# Minibinder design against a Caenispirillum cAMP-binding protein

The target was a cAMP-binding protein from Caenispirillum, possibly a single domain of it.

Target sequence: MSTSDTTSSAAPSAAVLAEALAHHPFFHDLPAPALERLAACAREARFDAGTQIFHAGGDADGFFVIRQGTVRVESKRPGSAGPAVLQTLHEGEILGWSWLTPPYRWAFDARAVGPTRVIALGGACLRAAFEADPLLGYRLVTRFAGVMGERLRAAHMRMLELDDGG

The binding site ran along the target's C-terminal helical region and onto neighbouring strands and loops. The starting design was a 68-residue minibinder with two helices.

Starting sequence: FEEFLKGFKKIIDTYDEGLLTFDEIKDRKRKNLKDEKKNKKLKKEFSDLVDKLDKLIKDLKEEYKKKQ

Computed backbone of the complex, before any changes:
């Protein structure tokens, strides 16, 4: 009992993180050795409601998989009452791909709407893993491309709906 | 792989700029000719991005299969 009380605030083990990654839709069907290698780059993080997770121009040092909560991708508006909300992301989705390509800087802000739990995967760690195992890199990058395709098509549909509605 | 990332970067940049432009015009309640032209350009641009991304994915998957 006492050790579990003290360890409730401790970082989870790589095995626990690999299991958590395996249950996230983004990592579906990855083989166990790949999940373990990715878990070596991972840590849990929690954000209170309203917390800015990262900011535009900041160092894009990895990406996040959302396990619980909602994240808004935002751009600051000059002279307006609030930021432009460019995307809303939920549990089962990933946040951030600017870590994949130089100059590794975020284009937008990211903010937790309510209490949010994520797994953060470190970009430098991942890029080193890809150099050691190019097939791992292929597997992950292909999944990012799939996510981009989904988001591109959704944005295109919103642009088409503006014409129909307007 | 490196060629894919180069193409992916260009798509990301165009996507990001397009989201900003769309946000600028979608919040205006009144149409004007500049906004209509911008939305028409965005629609074409994003249709082209979908096609470009599909091609990049196909090329990457073919490269991977040949290495098995």
């Amino acid at each position: 009992m006492s050790t579990s009380d003290t360890t409730s605030s401790a970082a989870p083990s790589a095995a626990v993180l690999a299991e958590a990654l395996a249950h996230h839709p983004f990592f579906h069907d990855l083989p166990a050795p790949a999940l373990e290698r990715l878990a070596a780059c991972a840590r849990e993080a929690r954000f209170d409601a309203g917390t800015q997770i990262f900011h535009a121009g900041g160092d894009a040092d990895g990406f996040f998989v959302i396990r619980q909560g909602t994240v808004r991708v935002e751009s600051k508006r000059p002279g307006s009452a609030g930021p432009a909300v460019l995307q809303t992301l939920h549990e089962g989705e990933i946040l951030g791909w600017s870590w994949l390509t130089p100059p590794y800087r975020w284009a937008f802000d990211a903010r937790a709407v309510g209490p949010t739990r994520v797994i953060a995967l470190g970009g430098a760690c991942l890029r080193a893993a890809f150099e050691a195992d190019p097939l791992l890199g292929y597997r992950l990058v292909t999944r990012f491309a799939g996510v981009m395709g989904e988001r591109l098509r959704a944005a295109h549909m919103r642009m088409l709906e503006l014409d129909d509605g307007g | 792989f490196e060629e894919f990332l180069k193409g992916f970067k260009k798509i990301i940049d165009t996507y990001d700029e397009g989201l900003l432009t769309f946000d600028e015009i979608k919040d205006r309640k009144r149409k004007n000719l500049k906004d209509e032209k911008k939305n028409k350009k965005l629609k074409k641009e994003f249709s082209d991005l979908v096609d470009k991304l599909d091609k990049l994915i196909k090329d990457l998957k073919e490269e991977y299969k040949k290495k098995q």

All structures and outcomes here were computed, with a model's rating of the interface standing in for measured binding. Each mutant was compared with its parent, the best design up to that point. Residues numbered 1 to 68 belong to the binder, and all higher numbers to the target.

## Helix 1 and the binder's termini

The first mutant was F8E+D16L, both in helix 1. F8 had sat among the target's L100, F144, A145 and M148, and D16 against F108. The mutant scored far below the parent. The model could not place it reliably, but burying a negative charge in that nonpolar patch was a plausible cost.

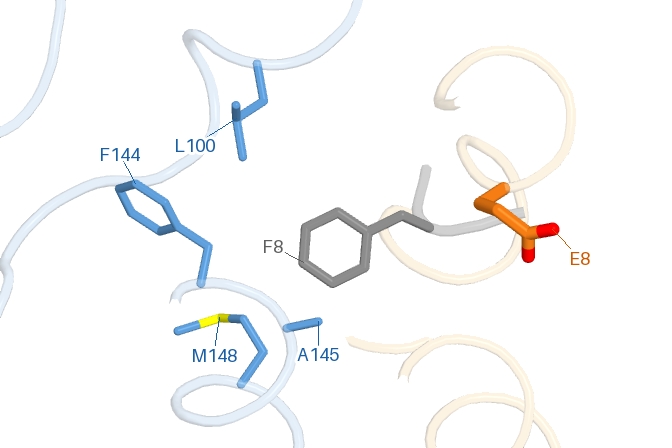
F8E beside target L100, F144, A145 and M148, with the old side chain gray, the new one orange and target residues blue. Each close-up shows one of several predicted models, with close polar atoms joined by dashes; some don't hold up in repeat predictions, and the text doesn't count them.

F1M+L60M changed the N-terminal residue, which lay on G137, Y138 and V141, and a helix 2 leucine that touched Y138. It scored far above the starting design and became the parent. M1 kept Y138 and V141, while M60 reached V141 and T142 as well as Y138. Flexible methionines may have fitted this largely nonpolar surface more closely, though neither was tried alone.

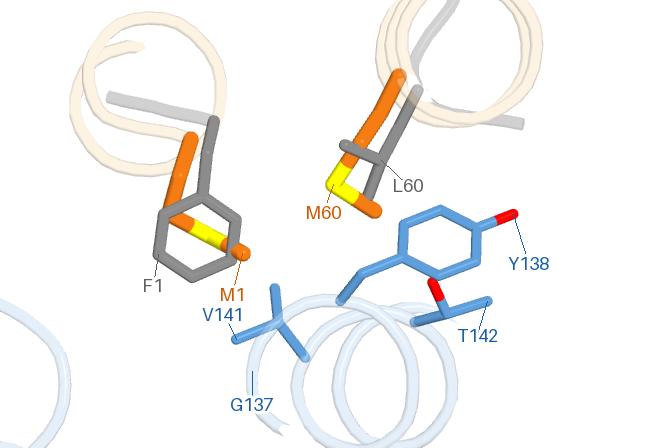
F1M+L60M with target G137, Y138, V141 and T142.

## The middle of the site and its flanks

In Y15L+V50A, the helix 1 tyrosine had hydrogen-bonded to Q87 and rested against W97, M148, R151 and L152, while V50 in helix 2 met L152 and R153. The result fell far below the parent. L15 only grazed the site and could not make the hydrogen bond, and A50 lost R153. The smaller side chains probably left the interface underfilled.

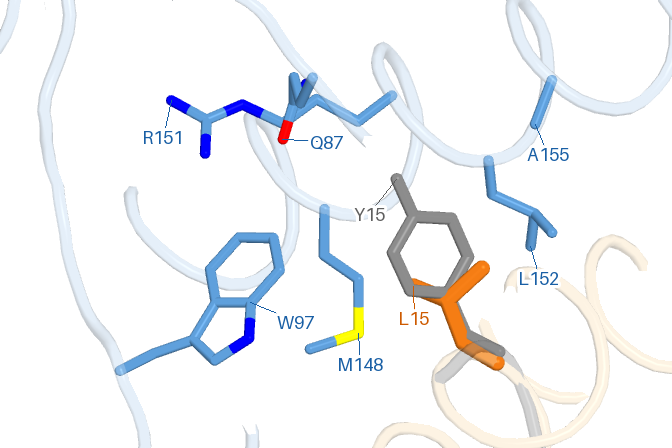
Y15L among target Q87, W97, M148, R151 and L152.

F46M+Y64G replaced two helix 2 aromatics, F46 over L152, A155, H156 and M159, and Y64 against L135 and Y138. This mutant scored below the parent. M46 held only H156 and M159, and G64 made little contact. Lost ring surface and glycine's poor helix propensity could both have contributed.

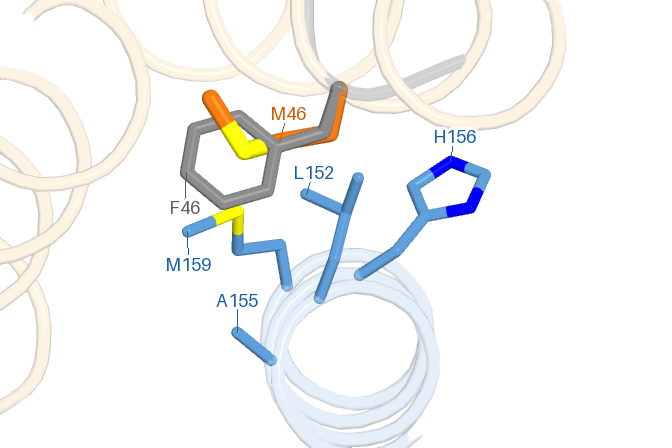
F46M beside target L152, A155, H156 and M159.

F4V+V50W altered F4, which lay on V141 and A145 early in helix 1, and V50, next to L152 and R153. Its score was far below the parent's. V4 scarcely reached V141, and the much larger W50 found no new partners, so the added bulk apparently did not repay the lost packing.

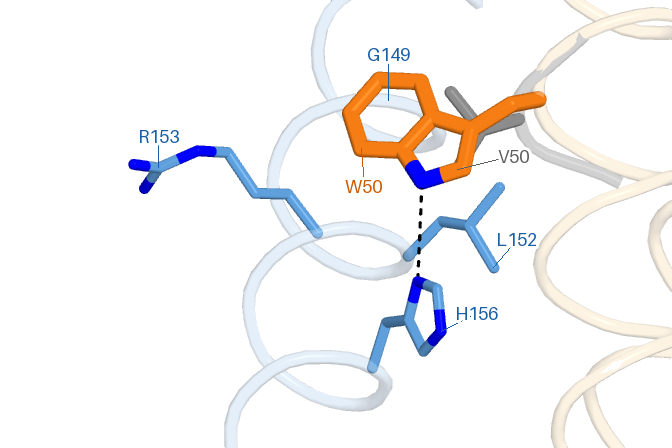
V50W near target G149, L152, R153 and H156.

F4Y+Y15H exchanged the ring on V141 and A145 and the ring that bonded to Q87. It too came in far below the parent. Y4 shifted to Y138, while H15 kept M148 and L152 but lost Q87, W97 and R151. Histidine was probably too short to span tyrosine's site.

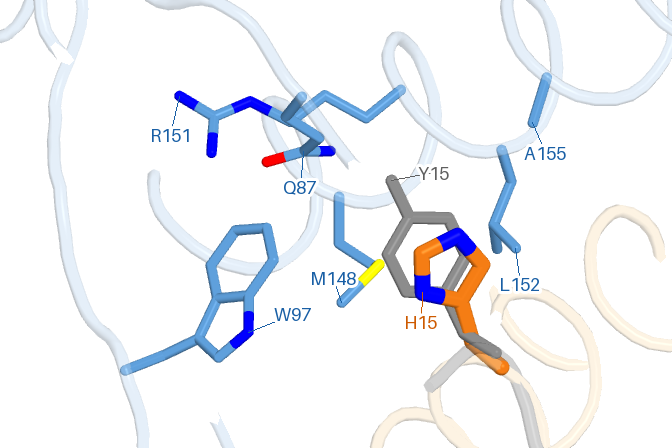
Y15H among target Q87, W97, M148, R151 and L152.

## The target's C-terminal helix

F22L+I25Q lay late in helix 1, where F22 touched R158, M159 and L162, and I25 touched L162. The pair scored far below the parent. L22 kept the old partners and added A155, but Q25 nearly lost L162, and binder N39 and K43 lost hydrogen bonds nearby. Polar glutamine may have loosened this end.

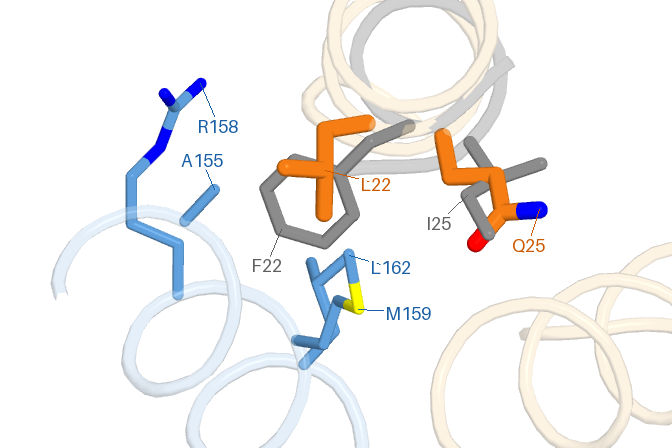
F22L+I25Q with target A155, R158, M159 and L162.

G18Q+D54E changed a helix 1 glycine that just brushed M159 and a helix 2 aspartate salt-bridged to R153. The score dropped far below the parent's. E54 kept the bridge, Q18 found no lasting target partner, and contacts shifted around binder F4 and L5. A side chain at 18 may have crowded the fit, though the contacts did not show how.

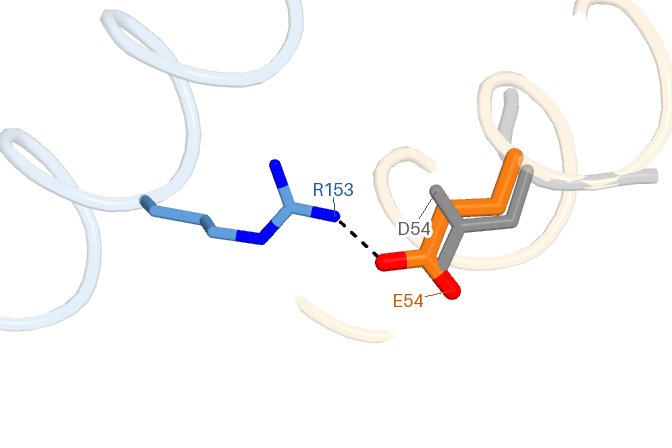
D54E and target R153.

N39S+L49V involved two helix 2 residues. N39 had hydrogen-bonded to D163 and the M159 backbone, and L49 had touched L152. The mutant scored below the parent. V49 still met L152, but S39 lost both bonds, probably because it was too short.

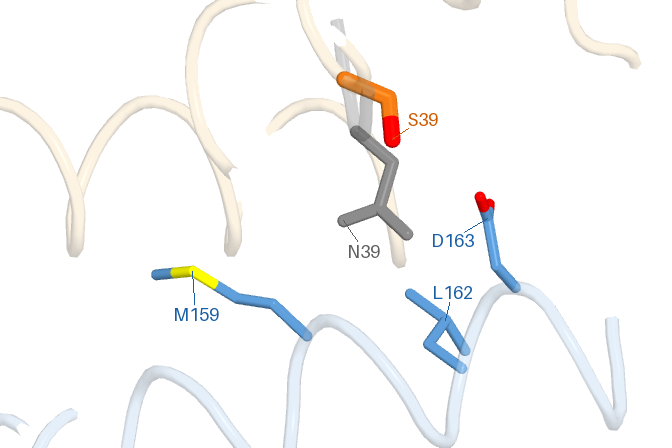
N39S near target M159, L162 and D163.

## Around target A145 and the charged edges

In F4K+I57Q, F4 had covered V141 and A145, and I57 had met A145 from helix 2. This combination scored far below the parent. K4 made no stable target contact, while Q57 stayed on A145. Charged and polar groups probably suited this nonpolar stretch poorly.

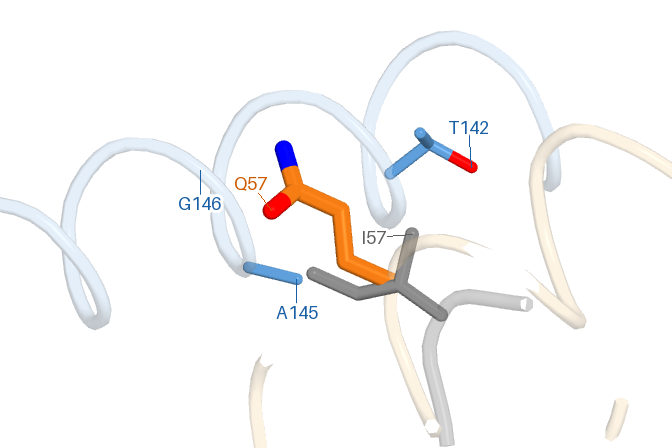
I57Q beside target T142, A145 and G146.

F8Y+K26R changed the helix 1 ring among L100, F144, A145 and M148, and a lysine close to the like-charged R77. It landed below the parent. Y8 lost F144, binder Y15 lost its bond to Q87, and R26 lay near both R77 and R158. A disturbed fit or added repulsion could each have been responsible.

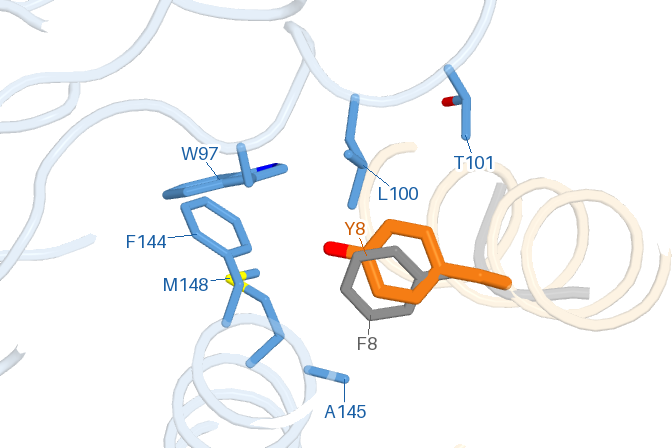
F8Y among target W97, L100, F144, A145 and M148.

K43R+D54E concerned both salt bridges of helix 2, from K43 to D163 and from D54 to R153. K43 also touched H156, M159 and L160. The mutant scored about level with the parent, which was retained. All these contacts survived, as expected when charge is conserved. The tolerance of D54E here pointed to G18Q as the likelier cause of that earlier drop.

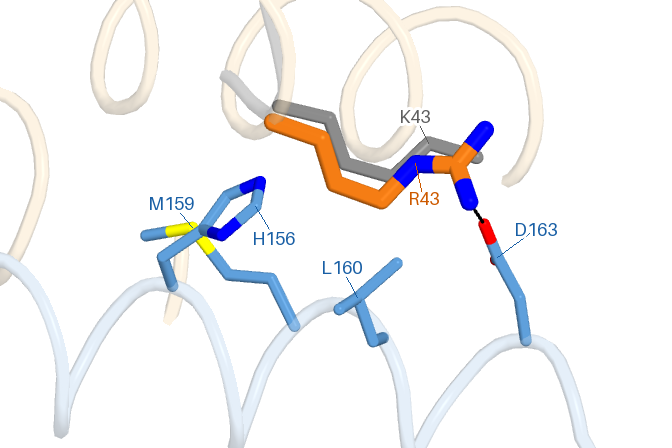
K43R with target H156, M159, L160 and D163.

## The target's loops and the helix 2 face

K9F+D54Q replaced a helix 1 lysine resting on loop residue T101 and the aspartate paired with R153. It scored far below the parent, and no dependable binding arrangement emerged. Neutral glutamine cannot form the salt bridge, though a bulky ring beside the loop might equally have interfered.

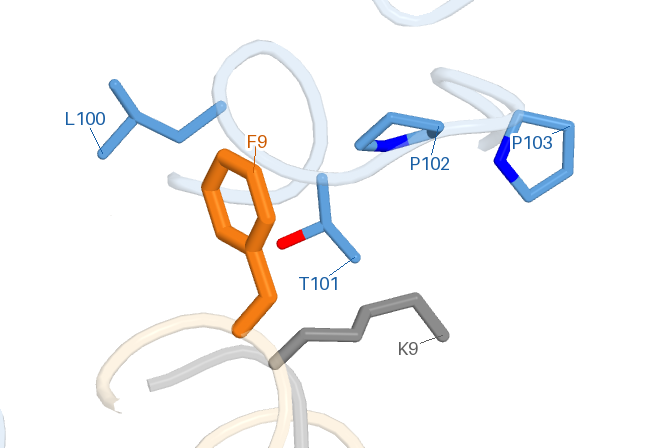
K9F beside target L100, T101, P102 and P103.

In L20I+F46W, L20 of helix 1 had touched L86 and F108, and F46 had covered L152, A155, H156 and M159. The outcome was far below the parent. I20 lost L86, while W46 kept the same partners. Contacts also vanished at binder F4 and I25, suggesting that the new shapes had shifted the binder.

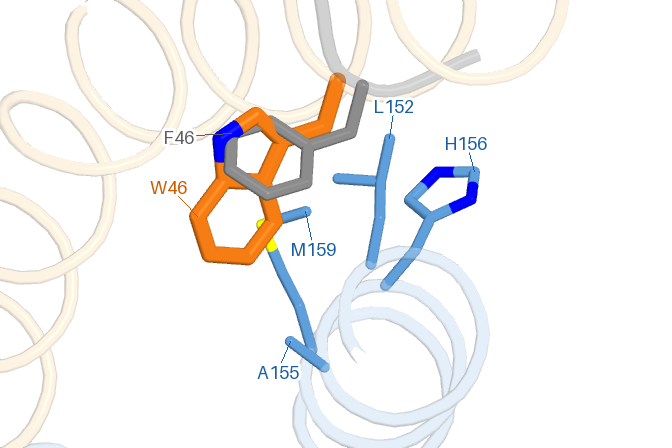
F46W over target L152, A155, H156 and M159.

## Target Y138 and the strand edge

M60L+Y64F lay near the end of helix 2, where M60 touched Y138, V141 and T142, and Y64 touched L135 and Y138. This mutant scored above the parent and replaced it. The restored L60 made only light contact, but F64 added R139 and T142. Dropping the hydroxyl may have let the ring settle closer, although the two substitutions were not separated.

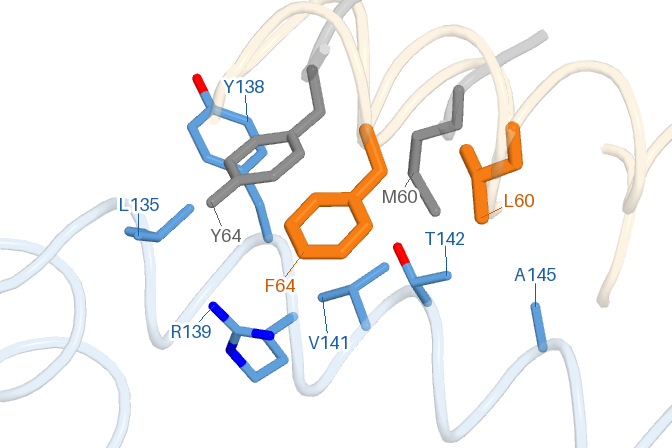
M60L+Y64F with target L135, Y138, R139, V141 and T142, the old binder laid onto the new pose.

L19A+D23P affected the part of helix 1 facing the strands. L19 had met L86 and Q87, and D23 had touched L86 and salt-bridged to R77. It scored far below the new parent, and its placement was uncertain. Proline removed the charge and likely disrupted the helix, while alanine offered less nonpolar surface.

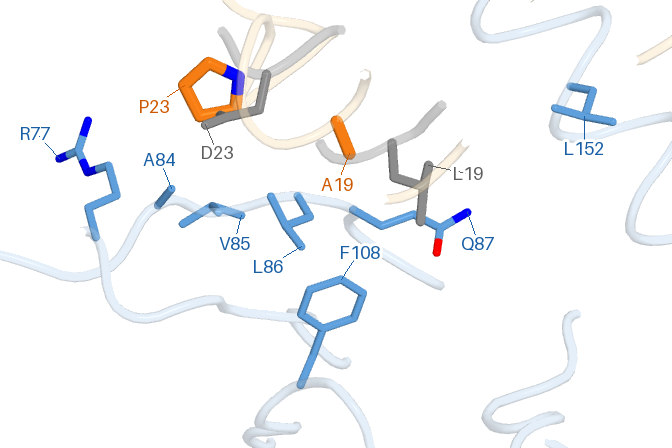
L19A+D23P near target R77, A84, L86, Q87 and F108.

## The phenylalanines of helix 1

F8Q+F22L changed F8, by then surrounded by W97, L100, V141, F144, A145 and M148, and F22, on A155, R158 and M159. The score was close to the parent's, and neither substitution was kept. Q8 touched only L100, T101 and V141, and L22 made faint contact. The contacts did not explain this tolerance. It hinted that charge or D16L had hurt F8E+D16L, and I25Q had hurt F22L+I25Q, although the parent had since changed.

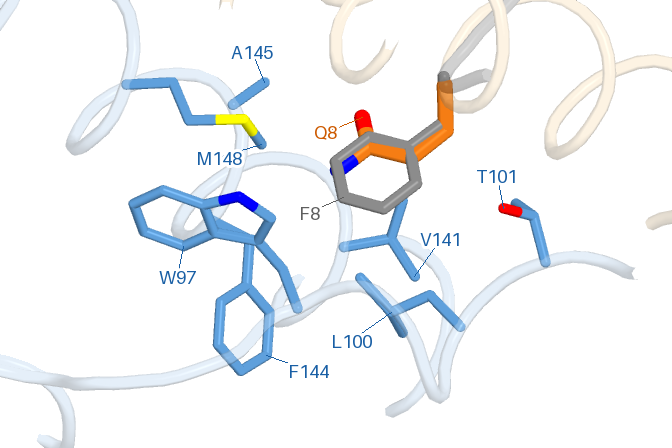
F8Q among target W97, L100, T101, V141, F144 and M148.

F4I+K67M altered F4, now on Y138 and V141, and K67, which touched Y138 from the end of helix 2. It scored much the same as the parent and was not adopted. Both new side chains met Y138, though I4 lost V141. A sizeable aliphatic residue seemed adequate at 4 in this setting.

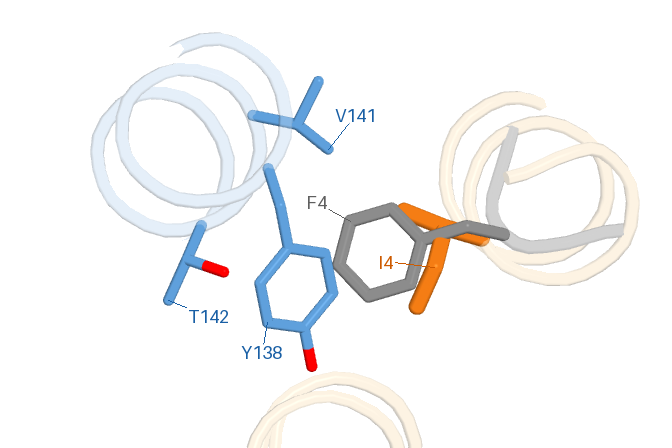
F4I beside target Y138, V141 and T142.

F8M+F22V returned to the ring in the W97, L100 and M148 patch and the ring beside A155, R158 and M159. The mutant roughly matched the parent, which stayed in place. M8 kept every partner except W97, while V22 hardly reached the target. Methionine seemed able to fill the patch, and the ring at 22 appeared dispensable.

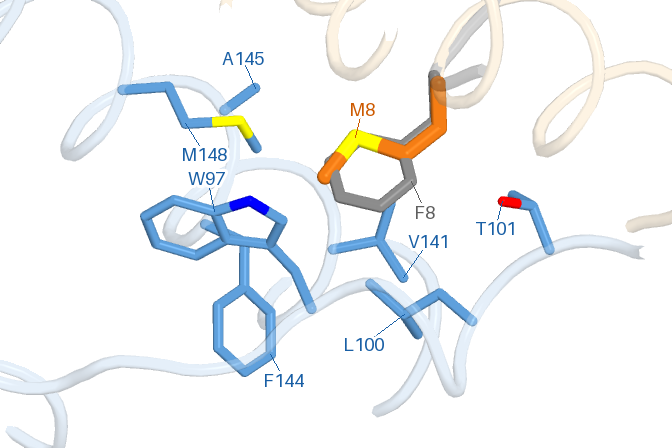
F8M among target W97, L100, V141, F144, A145 and M148.

## The overall design

The best design came from M60L+Y64F and differed from the start only by F1M+Y64F. It scored far above the starting design, with a confidently predicted interface.

Final sequence: MEEFLKGFKKIIDTYDEGLLTFDEIKDRKRKNLKDEKKNKKLKKEFSDLVDKLDKLIKDLKEEFKKKQ

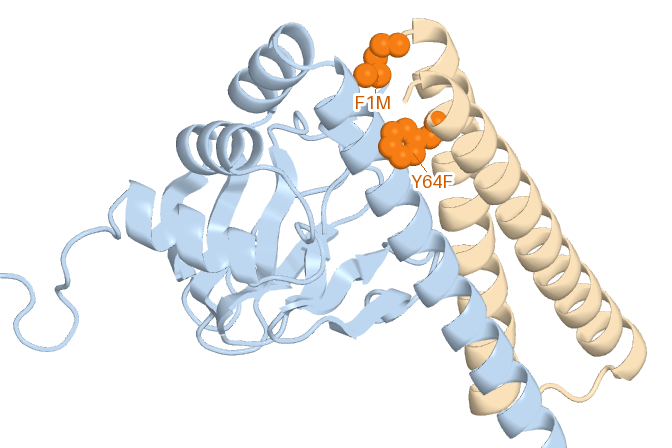
The final complex, with the target pale blue, the binder pale orange and side chains that differ from the start as orange spheres.

## What the predictions favored

Substitutions always came in pairs, so preferences at single positions remain inferences. The predictions favored nonpolar cover around target Y138, with methionine at binder position 1, phenylalanine at 64 and a sizeable hydrophobic residue at 4. In the middle, they favored Y15 reaching Q87, F46 over L152 to M159, and aliphatic residues at 19, 20, 25, 50 and 57. Position 8 accepted phenylalanine, methionine or glutamine in the last parent, and 22 accepted smaller aliphatics. At the edges, the modelled interface paired acidic residues at 23, 27 and 54 with the target's R77 and R153, and a basic residue at 43 with D163.

Lower predicted binding accompanied charge at 4 or 8, smaller side chains at 15 or 39, tryptophan at 46 or 50, and loss of the acid at 54. It also accompanied replacing G18 and putting proline or a new glycine into a helix.